A glutamate on a helix of the flagellar biosynthesis protein FlgN, from Erwiniaceae, was the most distinctive residue of this site: the starting nanobody (VHH) met it with a hydroxyl, a backbone hydrogen bond and an arginine all at once. Every structure and every shift in binding described here came from computation, not experiment.

The target sequence: MMQTLLTTLIKLQDTLNELDAVLAEEIKQLSHAQVNAVALQQLSDIKSSLLATLAWHDEQRKQTEKDLHLQAPYEQQPTLMGHWNRILQSTQKARDMNLQASHLLDIHMKKLQSFSKILNKSAASPGLYTAGGQSENNGKARAYNITI

The starting nanobody: QVQLVESGGGLVQAGGSLRLSCAASGSTSRIYSMGWYRQAPGKQRELVAAITFTGSTKYADSVKGRFTISRGNAKNTVYLQMNSLSVEDTAVYYCAAARSVLLKRLSREEGIDYWGQGTQVTVSS

Computed backbone of the complex, before any changes:
């Protein structure tokens, strides 16, 4: 049903709008001189949930396209094409914001590494921030790439 | 299911202050924003203030500088401190909650997932 595909595209856009807000808040938190780790973890959890929702709606889109014998960018259906173009724009914005967030996080990680070098000269090397294991899970969630 | 319970409404003289509280209970883990709406007699219900779980806020122009929204320690509670009250602030005040981090979504009634029953605030001259 053409209405089912339109509904799916609207849900994709809504999910991308939420992801945009989460990424904007992440950038805001990372722009502080002192990082709020609790807030960043909560934002990471929300982002992971939104990425899963986005993937689910994207799979529904692909199945509905198959059922209707339609394919993005829907050149013969101007309403669907308009929604698809906005989804593409929102996806690119999310990619750009994720890169900005990654850059800001790297700045904080470099500061922590510099502090760790000073501590290592004074005491046994604790390696507090050189392993990156816990940060890698959050980073991988942030780096999820949504193809639409 | 989420339930929102308001308290702190009442009668106050113009120039006075009042503090509203709203406590959320039930399945609250996905509530990412909360706020206050108000409806004066004969008027449309309007957003007063909203706050996200990270502390970002939004205010209606008519209350900016006089009202302050804040979150309680438990994160399931929001407060509205109302100072310098005037008769134009007389309304039923509703707690609102959303599963969205978008403050823009709280600006529209259709973006609200849960509503409280409302508490009357009456400002006398």
């Amino acid at each position: 049903m053409m209405q089912t595909l339109l509904t799916t595209l609207i849900k994709l856009q809504d999910t991308l709008n939420e992801l945009d807000a989460v990424l904007a808040e992440e950038i805001k938190q990372l722009s502080h001189a002192q990082v709020n780790a609790v807030a960043l973890q909560q934002l990471s959890d929300i982002k992971s949930s939104l990425l899963a929702t986005l993937a689910w709606h994207d799979e529904q889109r692909k199945q509905t396209e198959k059922d209707l014998h339609l394919q993005a960018p829907y050149e013969q259906q101007p309403t669907l094409m308009g929604h698809w173009n906005r989804i593409l724009q929102s996806t690119q914005k999310a990619r750009d914001m994720n890169l900005q967030a990654s850059h800001l996080l790297d700045i904080h990680m470099k500061k922590l590494q510099s502090f760790s070098k000073i501590l290592n000269k004074s005491a046994a090397s604790p390696g507090l921030y050189t392993a990156g294991g816990q940060s890698e899970n959050n980073g991988k969630a942030r780096a999820y790439n949504i193809t639409i | 299911q989420v339930q929102l319970v308001e308290s702190g409404g009442g009668l106050v003289q113009a120039g006075g202050s009042l503090r509203l509280s709203c406590a959320a209970s039930g399945s609250t883990s996905r509530i990412y924003s909360m706020g206050w709406y108000r409806q004066a007699p004969g008027k449309q219900r309007e957003l007063v203030a909203a706050i996200t779980f990270t502390g970002s806020t939004k205010y209606a122009d008519s209350v900016k500088g006089r009202f302050t929204i804040s979150r309680g320690n438990a994160k399931n509670t929001v407060y509205l401190q109302m100072n310098s009250l005037s008769v134009e602030d007389t309304a039923v005040y509703y707690c609102a909650a959303a599963r969205s981090v978008l403050l823009k979504r709280l600006s529209r009634e259709e973006g609200i997932d849960y509503w409280g029953q409302g508490t009357q605030v009456t400002v006398s001259s």

Numbering runs sequentially along each chain, without an antibody scheme. That glutamate was target E18, engaged by S100, V101 and R105 of the binder's CDR3. Binder V101 also lay against target A21 and V22, and binder L102 against target N17, E18 and A21. In CDR2, T54 and S56 hydrogen-bonded to target E25, with S56 also reaching target K28. On another helical stretch, target Q42, L43 and I46 supported binder F53, and I46 also met Y32 from CDR1.

Each mutant was compared with the parent sequence, meaning the best design at that point.

## Mutant 1: S100N

The S100N change seemed to hurt predicted binding. The serine in CDR3 had hydrogen-bonded to target E18, whereas the asparagine mutant could not be placed reliably on the target. Asparagine can donate hydrogen bonds too, but its amide is bulkier and reaches farther than a hydroxyl, so it may have suited the spacing poorly.

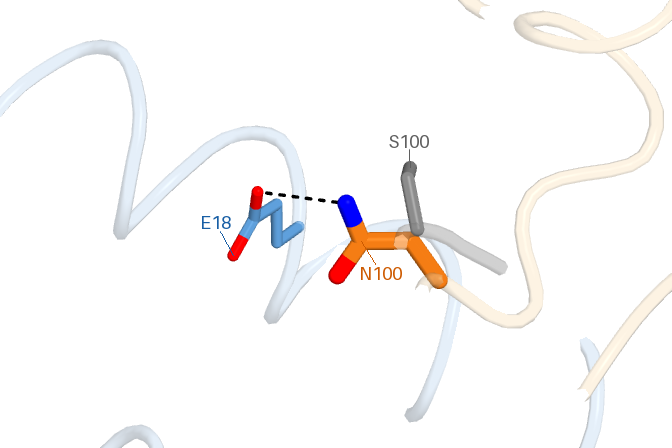
S100N beside target E18, with the old side chain in gray, the new one in orange and the target residue in blue. Here and below, any dashes link polar atoms that lie close in one sampled model; the discussion ignores those that don't recur across predictions.

## Mutant 2: S100E

Once S100E was introduced, the nanobody became a weaker binder in the model. No dependable binding arrangement emerged. The substitution replaced the donor serving target E18 with a second carboxylate, so a lost hydrogen bond and charge repulsion were both plausible causes.

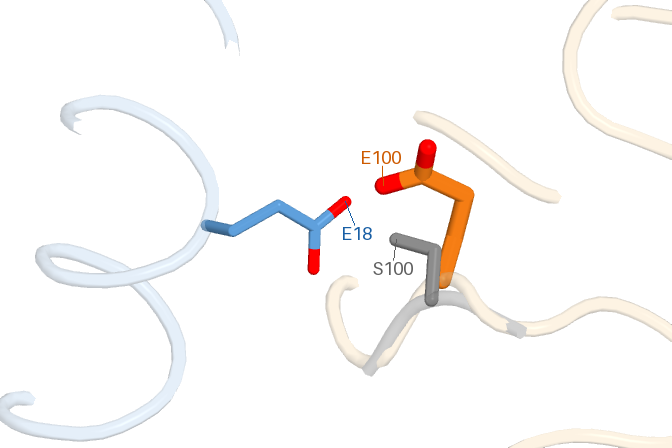
S100E near target E18, with the mutant laid onto the parent's pose.

## Mutant 3: F53L

F53L yielded a binder predicted to grip the target less firmly than the parent sequence. The phenyl ring in CDR2 had spread across target Q42, L43 and I46, and with leucine the nanobody's position became uncertain. Leucine kept the hydrophobic character, which suggested that the ring's breadth or flatness mattered as well.

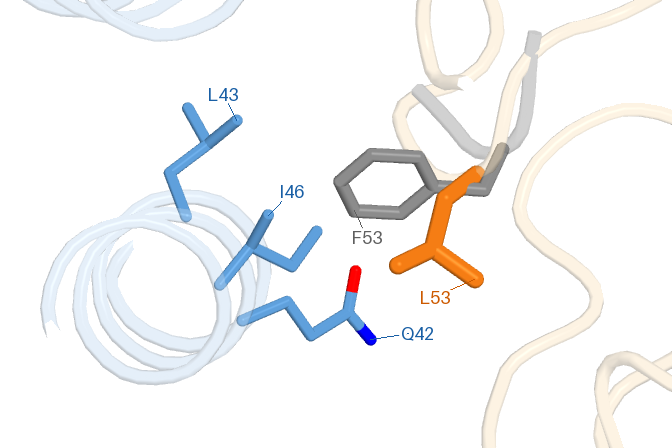
F53L with target Q42, L43 and I46.

## Mutant 4: V101Q

The V101Q mutant probably bound less strongly, going by the prediction. This CDR3 valine had rested on target A21 and V22 while its backbone bonded to E18. The mutant gave no trustworthy contacts to compare, but a long, polar glutamine was likely a poor match for that small nonpolar patch, since burying an amide without partners is costly.

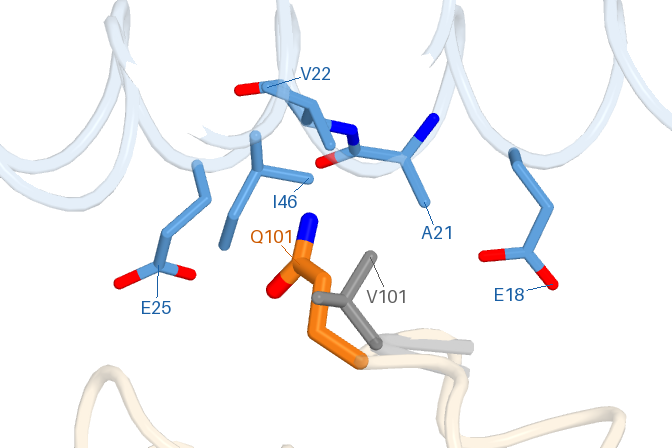
V101Q superimposed on the parent's pose, with target E18, A21, V22, E25 and I46.

## Mutant 5: S100Y

By the model's reckoning, S100Y made a weaker binder than the parent sequence. It also left the binding geometry unresolved. Tyrosine retained a hydroxyl, but at the far end of a large ring, probably too distant from the backbone to reproduce serine's bond to target E18.

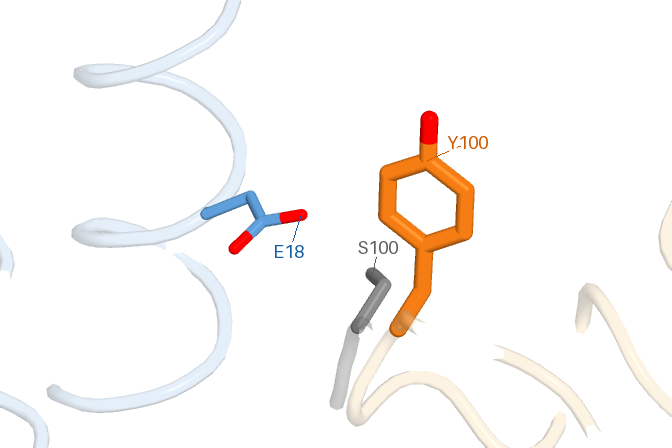
S100Y next to target E18.

## Mutant 6: S100T

The S100T change seemed to help in the prediction. Threonine preserved the hydrogen bond to target E18, although nearby binder L102 stopped packing against that glutamate. Unlike asparagine, glutamate or tyrosine, threonine holds a hydroxyl at the same reach as serine. Its extra methyl may have restricted the side chain to a useful orientation, though no new contact accounted for the gain. S100T was carried into the parent sequence.

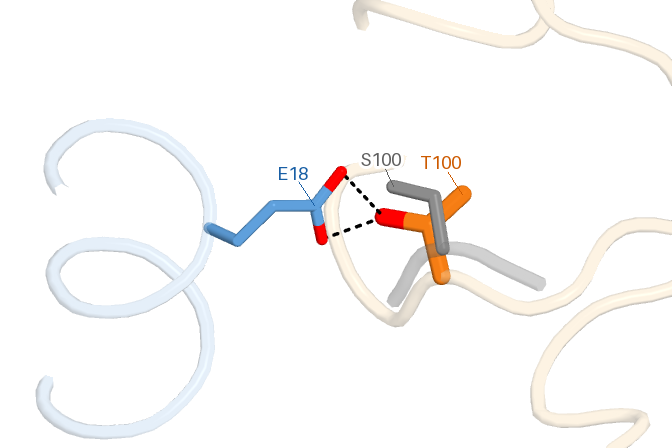
S100T alongside target E18.

## Mutant 7: T52H

With T52H introduced, the nanobody was predicted to become a much weaker binder. The threonine in CDR2 had only grazed target E25, yet the histidine mutant found no convincing fit. A rigid imidazole may have been hard to accommodate so close to where binder T54 and S56 bonded to E25.

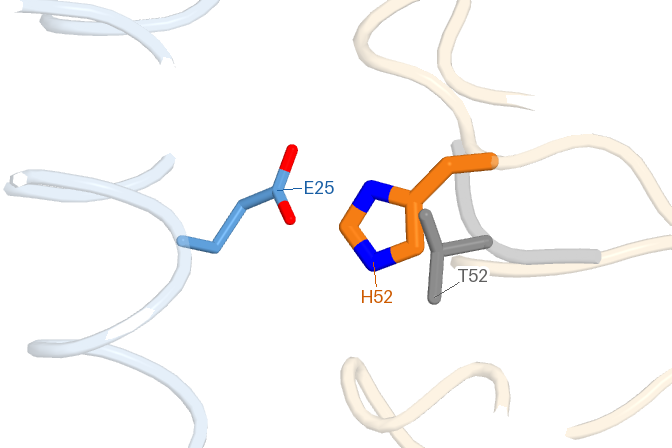
T52H near target E25.

## Mutant 8: R105H

R105H gave a binder expected to hold the target far less firmly than the parent sequence. The CDR3 arginine had formed a salt bridge with target E18, and without it the complex could not be modelled with confidence. Histidine is shorter and mostly uncharged at neutral pH, so it probably supplied neither the reach nor the charge.

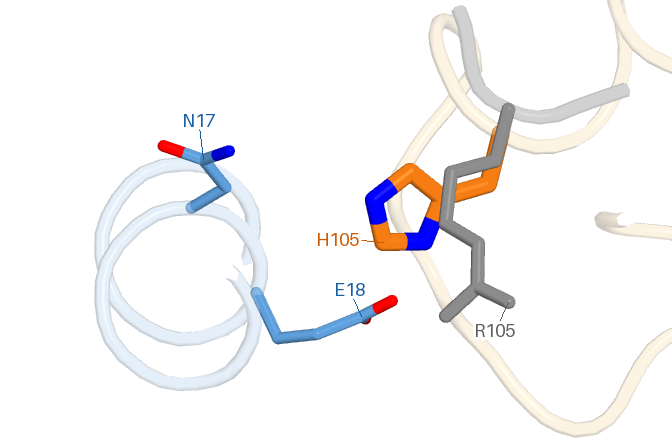
R105H laid onto the parent's pose, with target N17 and E18.

## Mutant 9: Y32F

The Y32F mutant probably bound less strongly, according to the calculation. Both rings at this CDR1 position leaned on target I46, so the contacts did not explain the drop. The missing hydroxyl may have mattered for solvation or for the shape of the loop.

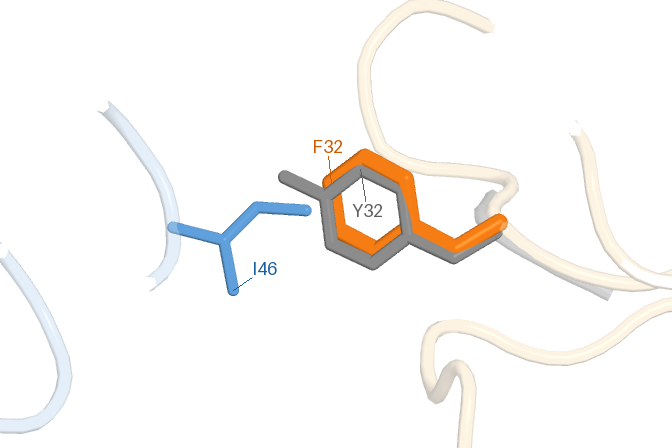
Y32F against target I46.

## Mutant 10: Y32K

The model rated Y32K a weaker binder than the parent sequence. Lysine still touched target I46, and binder T54 even gained a backbone hydrogen bond to target Q29. A flexible, charged chain was perhaps a poorer cover for isoleucine than a ring. Together with Y32F, this hinted that both tyrosine's ring and its hydroxyl were useful.

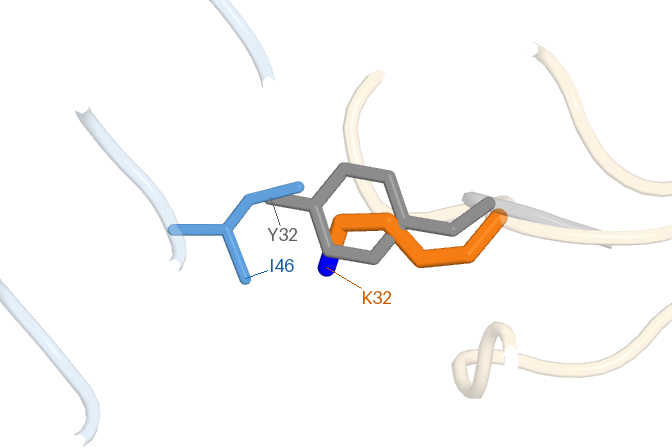
Y32K beside target I46.

## Mutant 11: F53I

The F53I change appeared to hurt modelled binding badly. The ring's packing on target Q42, L43 and I46 gave way to a complex with no settled orientation. As with leucine, a smaller aliphatic side chain seemed unable to cover the helical surface that phenylalanine had spanned.

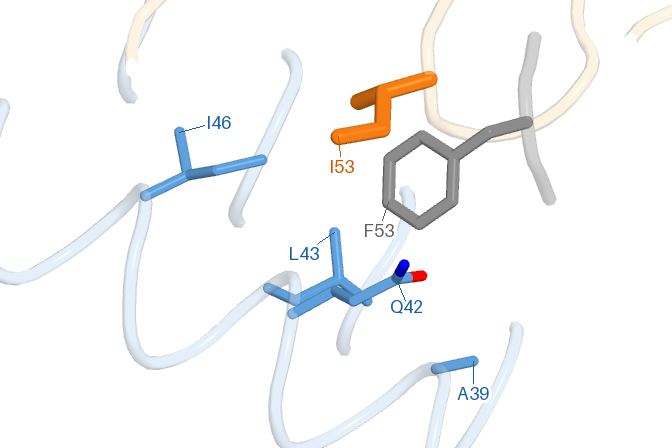
F53I with target A39, Q42, L43 and I46.

## Mutant 12: E109P

Once E109P was in place, the nanobody became a tighter binder by prediction. Neither glutamate nor proline at this CDR3 position made a lasting contact with the target, but binder L102 regained its packing on target E18. The effect was presumably indirect. Proline may have stiffened the loop in a favorable shape, or removing a negative charge may have eased the approach to an acidic site, and this mutant could not separate the two. E109P joined S100T in the parent sequence.

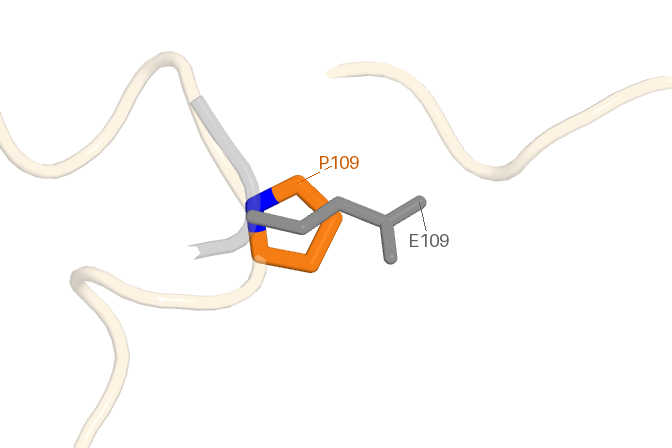
E109P, with no target residue close enough to be drawn.

## Mutant 13: V101E

V101E produced a binder computed to grip far less firmly than the parent sequence. Valine had covered target A21 and V22, while the glutamate mutant had no reliable placement. Like glutamine, glutamate probably mismatched this nonpolar patch, and its charge would also have fallen between target E18 and E25.

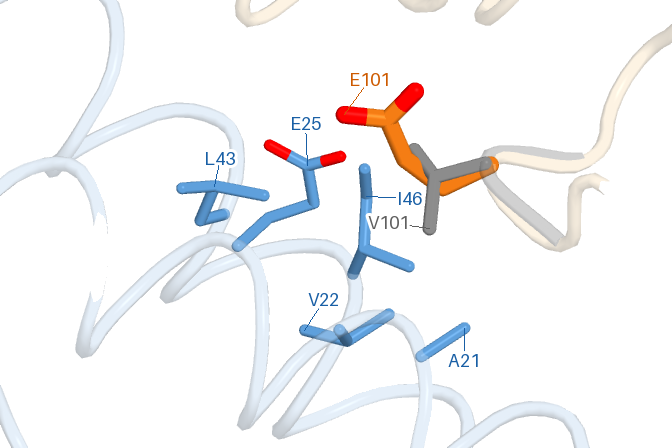
V101E overlaid on the parent's pose, with target A21, V22, E25, L43 and I46.

## Mutant 14: T52I

The T52I mutant probably bound more strongly, as modelled. Where threonine had merely brushed target E25, isoleucine packed against it. Binder T54 also picked up packing on target E25 and L43, while binder L102 lost its contacts with target N17 and E18.

Isoleucine keeps threonine's branched shape and adds nonpolar surface, which can lie along the methylene groups of a glutamate. That may explain why it fitted where histidine's polar ring did not. T52I was added to the parent sequence.

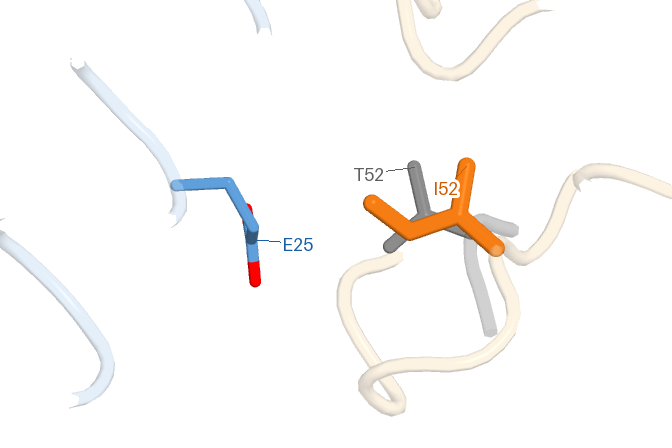
T52I against target E25.

## Mutant 15: T54L

By the model's estimate, T54L was a far weaker binder than the parent sequence. This CDR2 threonine had hydrogen-bonded to target E25 while nestling against E25, Q29 and L43. With leucine, no clear binding mode remained. Losing the hydroxyl and adding bulk in a snug spot could both have contributed.

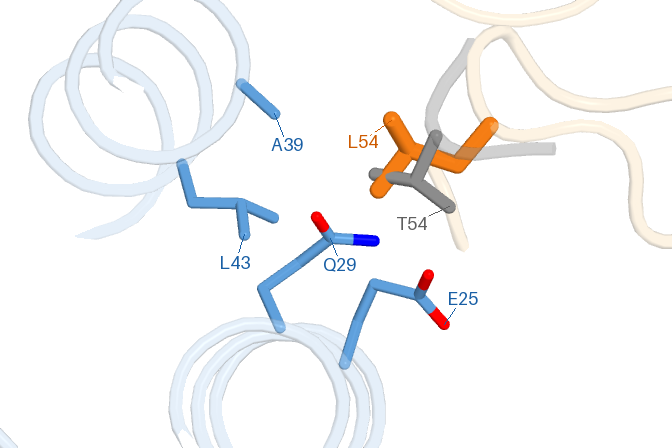
T54L among target E25, Q29, A39 and L43.

## Mutant 16: S56W

The S56W change seemed to do considerable harm to predicted binding. Serine's hydrogen bonds to target E25 and K28 were replaced by tryptophan simply resting on K28. Elsewhere in CDR2, F53 lost contact with target A39, and T54 with target L43. The large indole apparently sacrificed the polar bonds and disturbed the seating of its neighbors too.

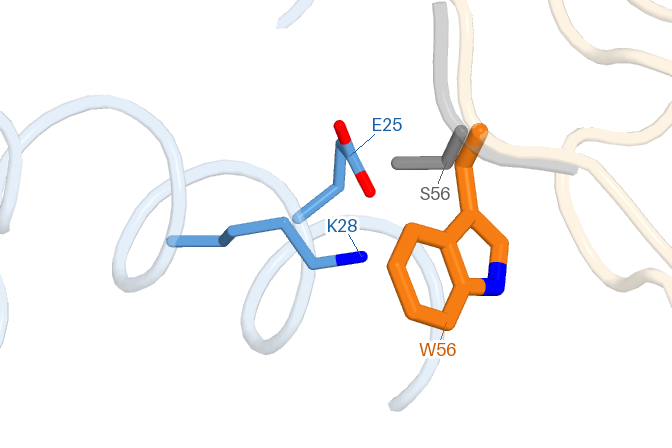
S56W with target E25 and K28.

## Mutant 17: R105H

When R105H was introduced into the parent that now also carried E109P and T52I, the nanobody became a much weaker binder in the prediction. The salt bridge to target E18 disappeared, and histidine made no persistent contact in its place. Seeing a large loss in both backgrounds supported the inference that arginine's length and charge were important.

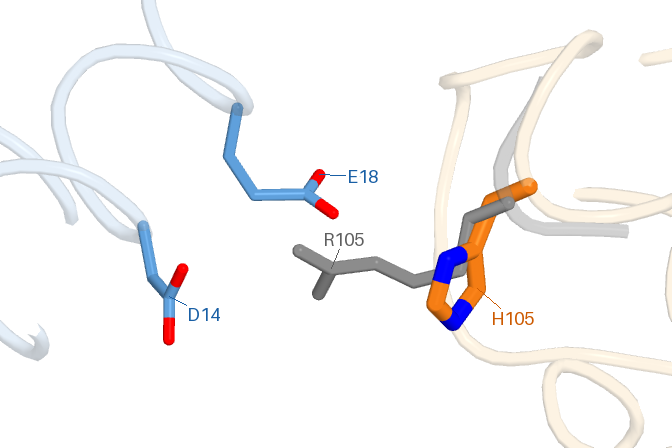
R105H near target D14 and E18.

## What the predictions favored

The best design overall was mutant 14, which combined T52I, S100T and E109P. It was predicted to bind far better than the starting nanobody, although its modelled interface was only moderately certain.

Its sequence: QVQLVESGGGLVQAGGSLRLSCAASGSTSRIYSMGWYRQAPGKQRELVAAIIFTGSTKYADSVKGRFTISRGNAKNTVYLQMNSLSVEDTAVYYCAAARTVLLKRLSRPEGIDYWGQGTQVTVSS

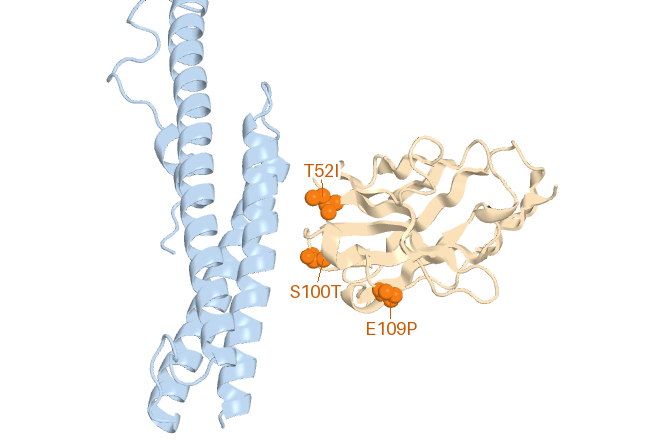
The whole final complex, with the target in pale blue, the binder in pale orange and the side chains changed by T52I, S100T and E109P as orange spheres.

The predictions favored a binder that met the target's glutamates with donors of suitable length. Target E18 was best served by a short hydroxyl at binder position 100, threonine ahead of serine, and by arginine at 105. Target E25 paired with the small hydroxyls of binder T54 and S56, the latter also bonding to target K28, while isoleucine at 52 packed alongside.

The nonpolar surfaces called for matching shapes: a compact valine at binder position 101 over target A21 and V22, phenylalanine at 53 across target A39, Q42, L43 and I46, and tyrosine at 32 against I46. Away from direct contact, proline was preferred to glutamate at binder position 109.

The substitutions to avoid, on these predictions, were long or bulky replacements for the small hydroxyl residues at binder positions 54, 56 and 100, acids or amides at 100 and 101, leucine or isoleucine at 53, histidine at 52 or 105, and phenylalanine or lysine at 32.